# A nanobody interface on a Rhizobium aldolase

The surface covered by this nanobody is largely helical, with a strand and loops at its edges, and it mixes charged side chains with hydrophobic ones. It belongs to 2,4-dihydroxyhept-2-ene-1,7-dioic acid aldolase from Rhizobium sp. Root1204, of which the sequence here may be a single domain.

Target sequence: MREATTRFATENGQKYLTQLCKHFAHKIDVTQSGDQGELRFSCGTGYLKAKSDGLHIRVLSPDDTNLNDTKSVIEDHLLRFAFRENAGPLVWYPVGSATVNFLEDKDDQD

Starting nanobody (VHH) sequence: QVQLVESGGGLVQAGGSLRLSCAASGSIVSTKTMGWYRQAPGKQRELVAAIYPAGIIDYADSVKGRFTLSRDNAKNTVYLQMNSLKPEDTAVYYCNVGMPRGYWGQGTQVTVSS

This is the structural model for those sequences.
């Protein structure tokens, strides 16, 4: 499995989480619970978490090709929804092993 | 550098059909989000249809069931099949790669007469 994470810095993280989940609910398997969401594409799964510092996104896919597709579909929708924020491309950080718990990590990302 | 060439616009009666084409330079169609926007006089540019690298296709609600977006990677070309055209579909249609910014085509006029 391949994994990557990013954060979209915004005060509107919950708004975009809800918008992404609502948009994709007609196309794929979507779960939303409060400030968390799960988007299950054929190429991989996106895990969304709205925090005070933005929308945190983790993607998990079977290989690098599928990982890039999963990143792109989420990023391109997010940036279209958030066009007024004039954000540049997201910076994605690869994760070597799946032992890092993105949602419940007790430390900061450093 | 990316160049986009749109074709297929024109004048058509309400209820008719048109097929727009957008040919891209290079092999970017399968690895980039590509789509069609339109802008009517005095209106903001709006998304019509987009295809994403994951094969997800989005349509504006106003065109669902009438328009079909498809991609031919061998020709680096996307097509917008527009059926059951209405006067409110009258606009300049722009091809785009690398949404929401990126490269835009020159636009092709679609005019639907009643």
């Amino acid at each position: 499995m391949r994994e990557a994470t990013t954060r979209f810095a915004t005060e509107n993280g919950q708004k975009y989480l809800t918008q992404l989940c609502k948009h994709f609910a007609h196309k794929i398997d979507v779960t939303q619970s409060g400030d968390q969401g799960e988007l299950r594409f054929s190429c991989g799964t996106g895990y969304l978490k709205a925090k005070s510092d933005g929308l945190h996104i983790r993607v998990l896919s079977p290989d690098d090709t599928n990982l890039n597709d999963t990143k792109s579909v989420i990023e391109d929708h997010l940036l279209r929804f958030a066009f007024r924020e004039n954000a540049g491309p997201l910076v994605w950080y690869p994760v070597g092993s799946a032992t890092v718990n993105f949602l419940e990590d007790k430390d900061d990302q450093d | 550098q990316v160049q986009l060439v749109e074709s297929g616009g024109g004048l058509v009666q309400a209820g008719g059909s048109l097929r727009l084409s957008c040919a891209a330079s290079g092999s970017i169609v399968s690895t980039k989000t590509m789509g069609w926007y339109r802008q009517a006089p005095g209106k903001q540019r709006e998304l019509v249809a987009a295809i994403y690298p994951a094969g997800i296709i989005d349509y504006a609600d106003s065109v669902k069931g009438r328009f079909t977006l498809s991609r031919d990677n061998a020709k680096n070309t996307v097509y917008l099949q527009m059926n059951s055209l209405k006067p409110e579909d009258t606009a300049v249609y722009y091809c785009n790669v690398g949404m929401p910014r990126g490269y835009w085509g020159q636009g092709t006029q679609v005019t639907v007469s009643s």

Residues are numbered sequentially along each chain, not by an antibody convention. All structures and effects described here are computed predictions, and none has been checked by experiment.

In the starting model, the binder's CDR2 lies against the target's helical stretch from D69 to R80 and also reaches its H23, K27 and F41. On the same stretch, T33 of CDR1 hydrogen-bonds to D76, P100 of CDR3 touches L79, and framework residue L47 rests against R80. Each round makes one or more substitutions in the binder and is compared with the best design so far.

## CDR3 and CDR2 around target L79 and R80

The first round, P100M, is strongly disfavored by the calculation. The binder's proline lies against target L79, whereas the methionine variant cannot be placed reliably on the target. Methionine is a reasonable partner for leucine, so a cost from loosening the loop in this particular sequence is one possible explanation.

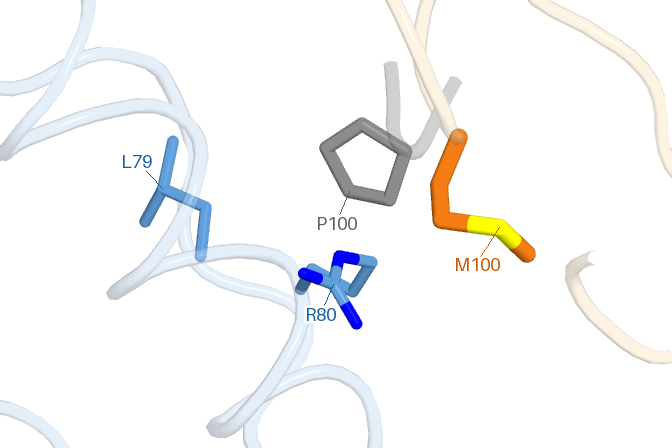
P100M laid onto the earlier design's pose near target L79 and R80, with the old side chain gray, the new one orange and target residues blue. The close-ups each come from a single predicted structure, whose polar contacts are dashed; the text goes by what most predictions agree on, which may be fewer bonds.

With D58S, predicted binding is much weaker. The CDR2 aspartate hydrogen-bonds to target H23 and H77, sits against H77, and forms salt bridges with K27 and R80. Serine is shorter and uncharged, and no dependable binding geometry emerges with it, probably because a hydroxyl cannot satisfy this basic cluster as a carboxylate does.

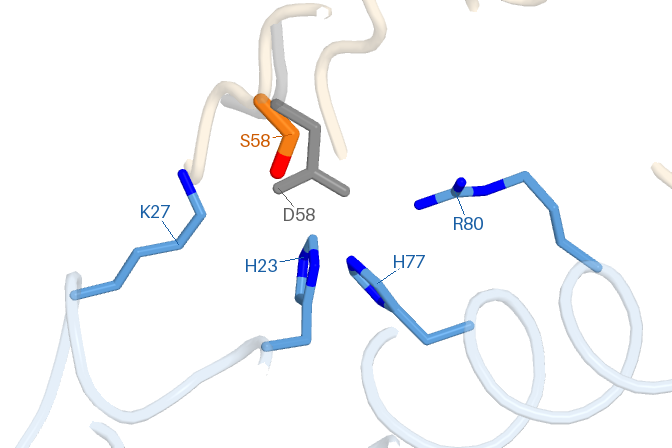
D58S laid onto the earlier design's pose, with target H23, K27, H77 and R80.

M99F gives a predicted gain and is carried forward. The CDR3 methionine only grazes target D76, while the phenylalanine lies against R80, a plausible pairing because an aromatic face offers a broad surface to arginine. Elsewhere, binder K32 gains a salt bridge with target D69 and binder R101 meets target P89, so the benefit may extend beyond the ring itself.

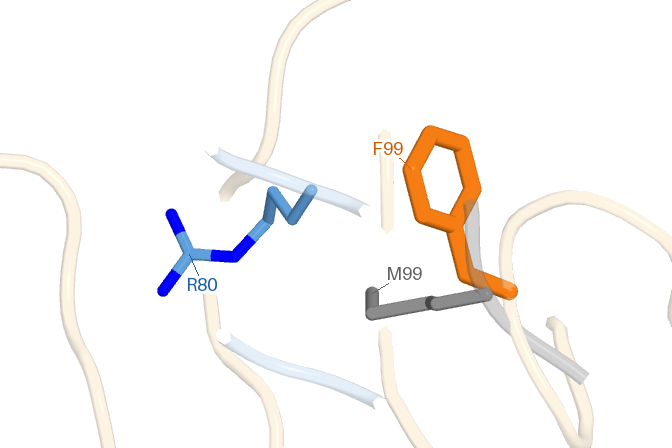
M99F beside target R80.

## The helical face from target S72 to R80

Y52F, made on the design containing F99, produces a large predicted loss. The CDR2 tyrosine covers target V73, D76 and H77 and hydrogen-bonds to R80. Phenylalanine lacks only the hydroxyl, yet the placement of the binder becomes uncertain, which suggests that a polar tip is useful among these charged residues.

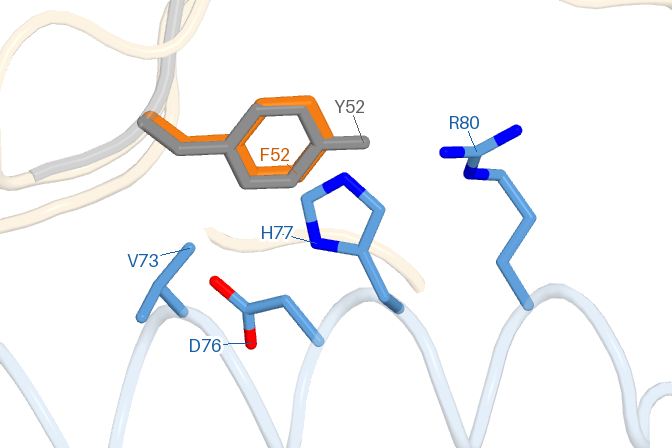
Y52F with target V73, D76, H77 and R80.

The next round, T33N/P100M, is favored by the calculation, and both substitutions join the best design so far. The hydrogen bond from binder position 33 shifts from target D76 to S72, and M100 keeps the contact that proline made with L79. Binder F99 now also touches target D76, while binder I56 leaves V73. The gain cannot be assigned to either substitution. Since P100M alone was strongly disfavored in the starting sequence, its effect appears to depend on its neighbours, here N33 and F99.

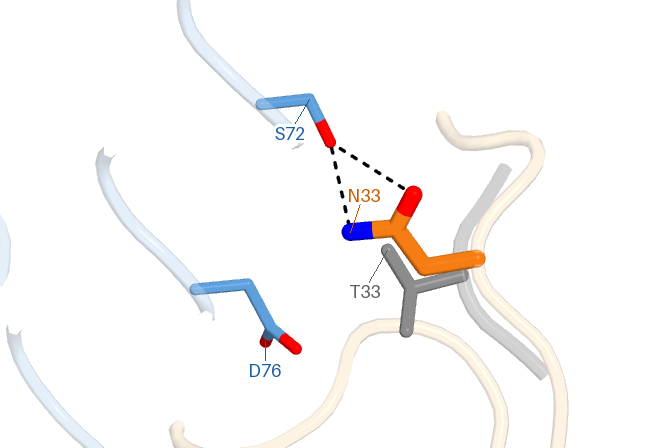
T33N with target S72 and D76.

Predicted binding is weaker after F99L. The phenylalanine by now spans target D76, L79 and R80, and leucine retains only D76. Both are hydrophobic, so the difference probably lies in shape, with a flat ring covering this part of the helix better than a branched chain.

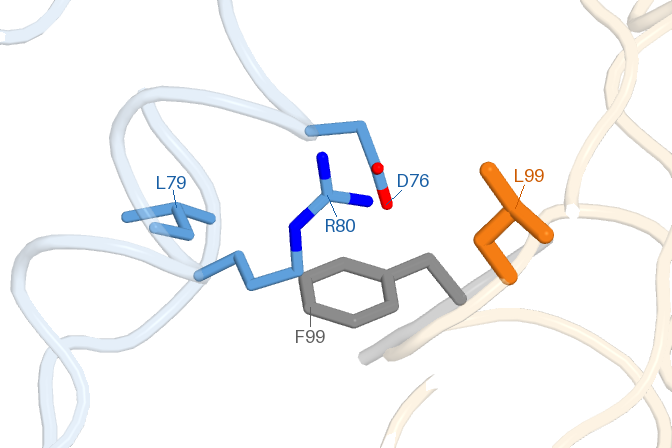
F99L with target D76, L79 and R80.

D58G brings a large predicted loss. Glycine removes the side chain that links target H23, K27, H77 and R80, and the calculation no longer settles on a bound arrangement. Together with the serine result, this points to the carboxylate as an anchor of the interface.

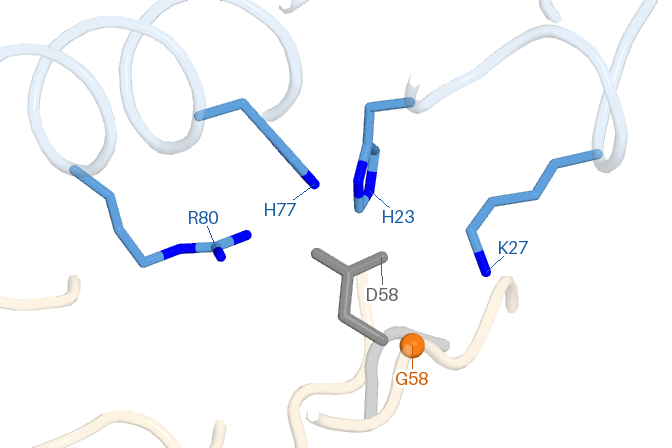
D58G laid onto the earlier design's pose, with target H23, K27, H77 and R80.

## Target E75, the adjacent loop and S72

The calculation strongly disfavors R101S. In the best design so far, this CDR3 arginine forms a salt bridge with target E75 and lies against P89 in the loop beyond the helix. Serine, presumably too short for either, makes no persistent contact. Binder K32 also loses its close fit against target D69, and binder P53 against V73, suggesting that the disturbance spreads across the interface.

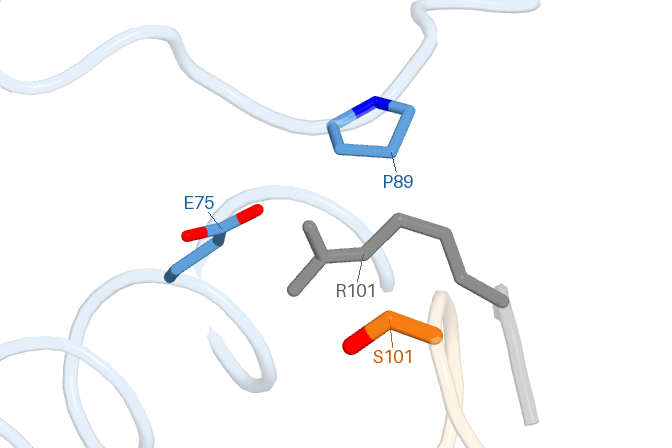
R101S with target E75 and P89.

For A54V/R101K, predicted binding is much weaker. Binder A54 only brushes target S42 and C43, and valine makes fuller contact with C43. Lysine at 101 keeps the contact with target P89 but not the E75 salt bridge, and the binder's K32 and P53 lose the same contacts as before. Positive charge alone thus does not preserve the bridge in this variant, although the valine may share responsibility for the outcome.

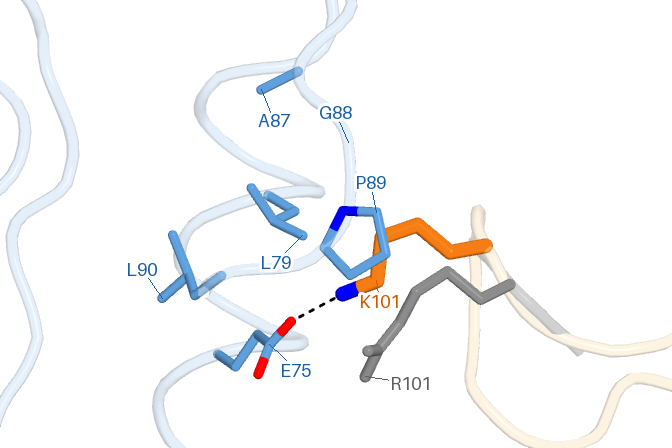
R101K with target E75, L79, A87, G88, P89 and L90.

N33F leads to a large predicted loss. The binder's asparagine hydrogen-bonds to target S72, and with phenylalanine there is no trustworthy model of the complex. Threonine and asparagine both find polar partners here, whereas a bulky ring cannot make those bonds and may crowd the helix.

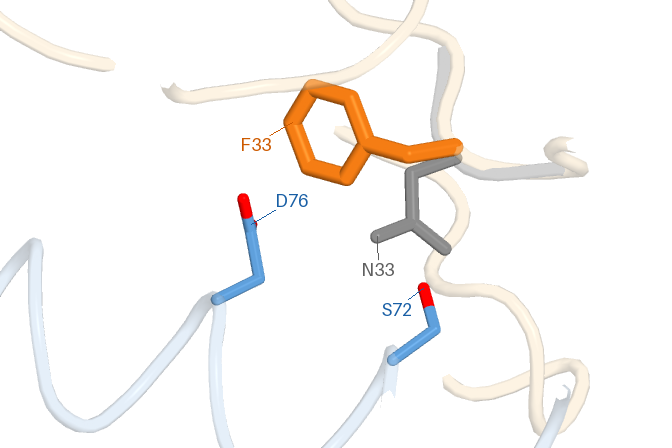
N33F laid onto the earlier design's pose, with target S72 and D76.

Predicted binding is far weaker with R101E. Glutamate still touches target P89, but it replaces the salt bridge to E75 with a like charge. Binder A54 gains contact with target C43, while K32 and P53 again lose their snug fit against target D69 and V73. Contact with P89 is evidently not enough, and pairing with E75 is the likelier source of the arginine's value.

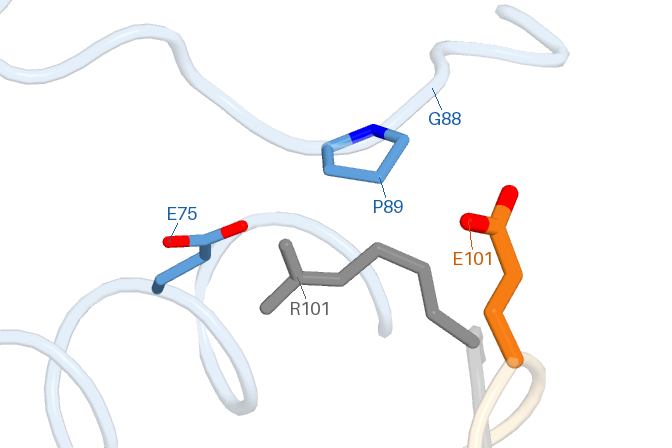
R101E with target E75, G88 and P89.

## The side chains over target D76

The paired substitution Y52F/F99M is disfavored by the calculation. Binder Y52, which at this stage hydrogen-bonds to target D76, gives way to a ring that still touches D76 and H77 but loses that bond and the V73 contact. Methionine at 99 reaches target D76 and R80 but not L79. Binder L47 also parts from target R80, and binder P53 from V73. The complex remains defined, unlike with the earlier Y52F, but the loss cannot be divided between the substitutions.

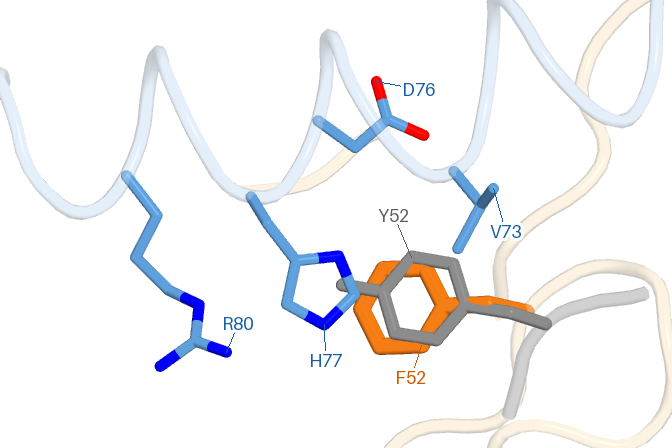
Y52F with target V73, D76, H77 and R80.

F99H leaves predicted binding essentially unchanged, and phenylalanine is retained. Histidine keeps the contacts with target D76 and L79 while giving up R80, and binder R101 picks up target G88. Set beside leucine and methionine, this suggests that a flat ring matters more at position 99 than hydrophobicity or the R80 contact alone.

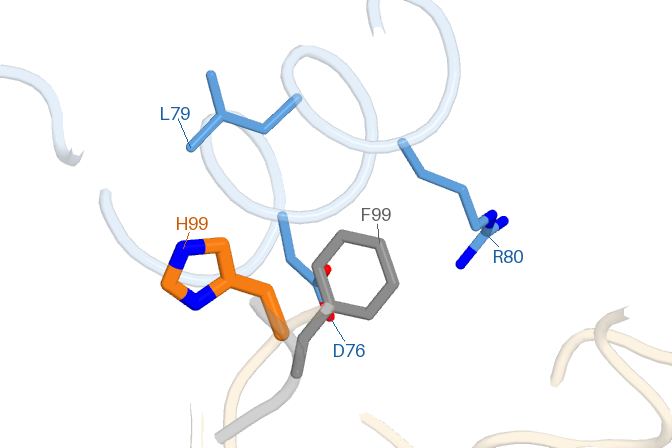
F99H with target D76, L79 and R80.

## CDR2 from the helix to the neighbouring strand

A large predicted loss follows I56V. The binder's isoleucine touches target K27 and F41, while valine, one carbon smaller, keeps only F41. Binder P53 loses target V73 as well. The extra reach may help to seat CDR2, though these modest changes do not fully explain so large an effect.

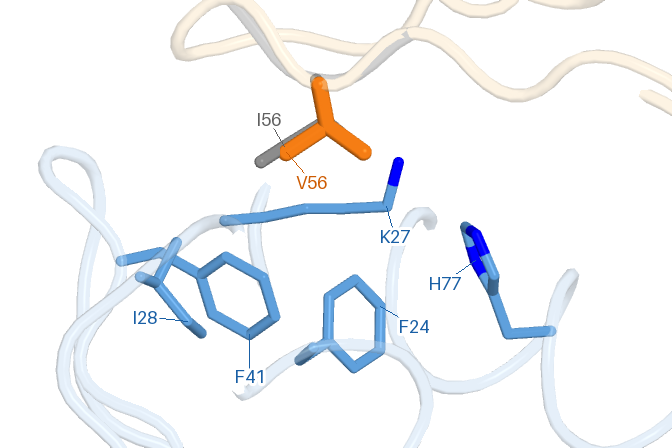
I56V with target F24, K27, I28, F41 and H77.

Y52N is strongly disfavored by the calculation. Asparagine can hydrogen-bond, but it lacks the ring that covers target V73, D76 and H77, and the model finds no reliable position for the binder. Since phenylalanine also fares poorly, the site seems to call for both the bulk and the polar tip of tyrosine.

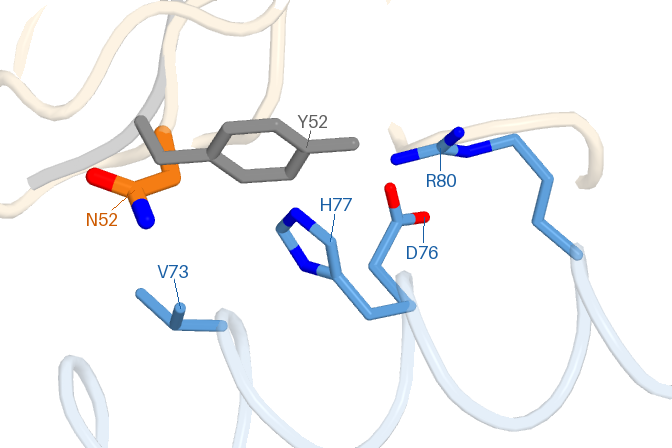
Y52N laid onto the earlier design's pose, with target V73, D76, H77 and R80.

With G55D, predicted binding is stronger, and the aspartate is carried forward. Neither residue makes a lasting contact with the target, so direct interactions do not explain the gain. An effect on the shape of CDR2 or on longer-range electrostatics is possible but unproven.

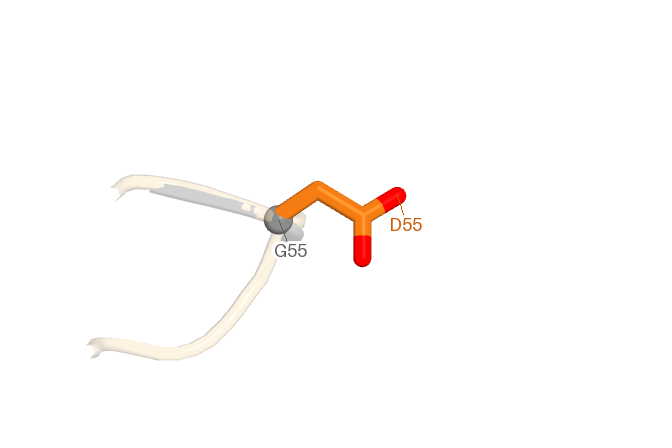
G55D, with no target residue close enough to be drawn.

## Target F24 and the CDR3 contacts

I56T/F99R, made on the design containing D55, results in a large predicted loss. Binder I56 now rests against target F24, and F99 still spans target D76, L79 and R80. With both replaced, the bound geometry is unresolved. Threonine puts a smaller, polar group beside an aromatic ring, and arginine brings positive charge near R80, so either or both could be responsible.

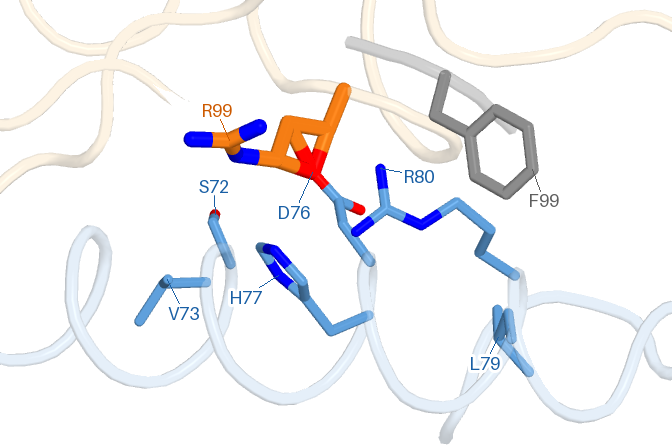
F99R with target S72, V73, D76, H77, L79 and R80.

After R101P, predicted binding is much weaker. The arginine lies along target E75 and P89, forms its salt bridge with E75, and hydrogen-bonds to the backbone of L90. Proline maintains none of these interactions. Binder M100 also loses target L79 and G88, and binder L47 loses R80, consistent with a constrained backbone shifting CDR3 in addition to the missing side chain.

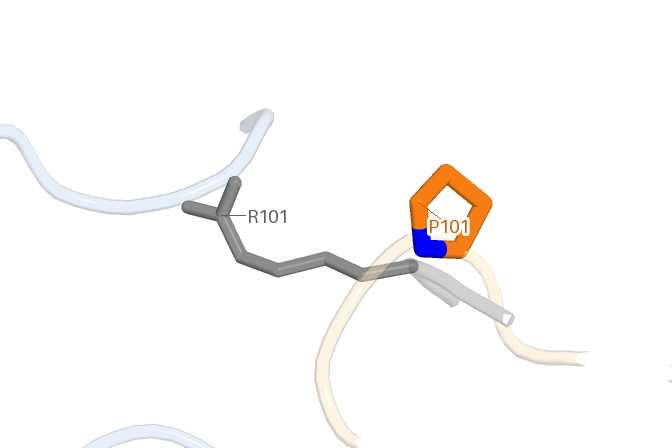
R101P, with the old binder laid onto the new pose and no target residue close enough to be drawn.

## The interface as a whole

The best design overall combines T33N, G55D, M99F and P100M. Its predicted binding is much stronger than that of the starting nanobody, and its interface is modelled with confidence.

Final sequence: QVQLVESGGGLVQAGGSLRLSCAASGSIVSTKNMGWYRQAPGKQRELVAAIYPADIIDYADSVKGRFTLSRDNAKNTVYLQMNSLKPEDTAVYYCNVGFMRGYWGQGTQVTVSS

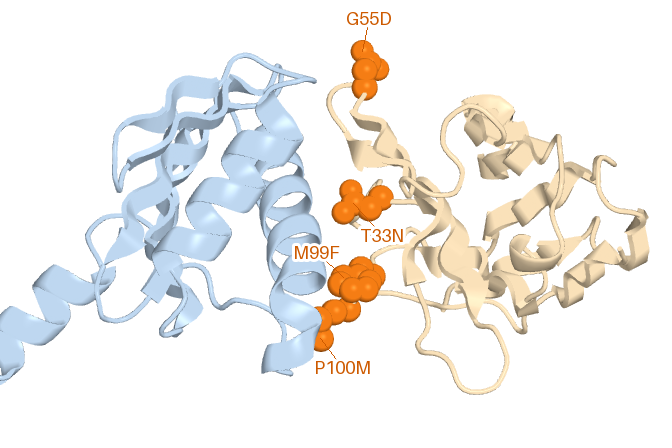
The whole final complex, with the target pale blue, the binder pale orange and the side chains that differ from the start shown as orange spheres.

The predictions favor a binder that holds the target's helical face between charged anchors. Aspartate at binder position 58 meets the basic cluster of H23, K27, H77 and R80, and arginine at 101 pairs with E75 while reaching P89 and the L90 backbone. Between them, the calculation prefers tyrosine at 52 over target V73, D76 and H77, and a flat ring at 99, either phenylalanine or histidine, over D76 and L79.

Around this core, the models favor isoleucine at binder position 56, near target F24 and F41, and a small polar residue at 33, where asparagine finally bonds to target D76 and the S72 backbone. Methionine at 100 fits against target L79 and G88, but is supported only alongside N33 and F99. Aspartate at 55 is favored without touching the target. Binder K32 and P53 at target D69, L47 at R80 and the I57 backbone at K27 complete the modelled interface, though none was varied.

The changes to avoid, according to the predictions, are removing the carboxylate at 58, replacing the arginine at 101, stripping the ring or hydroxyl from 52, shortening 56, placing a bulky ring at 33, and exchanging the ring at 99 for an aliphatic chain.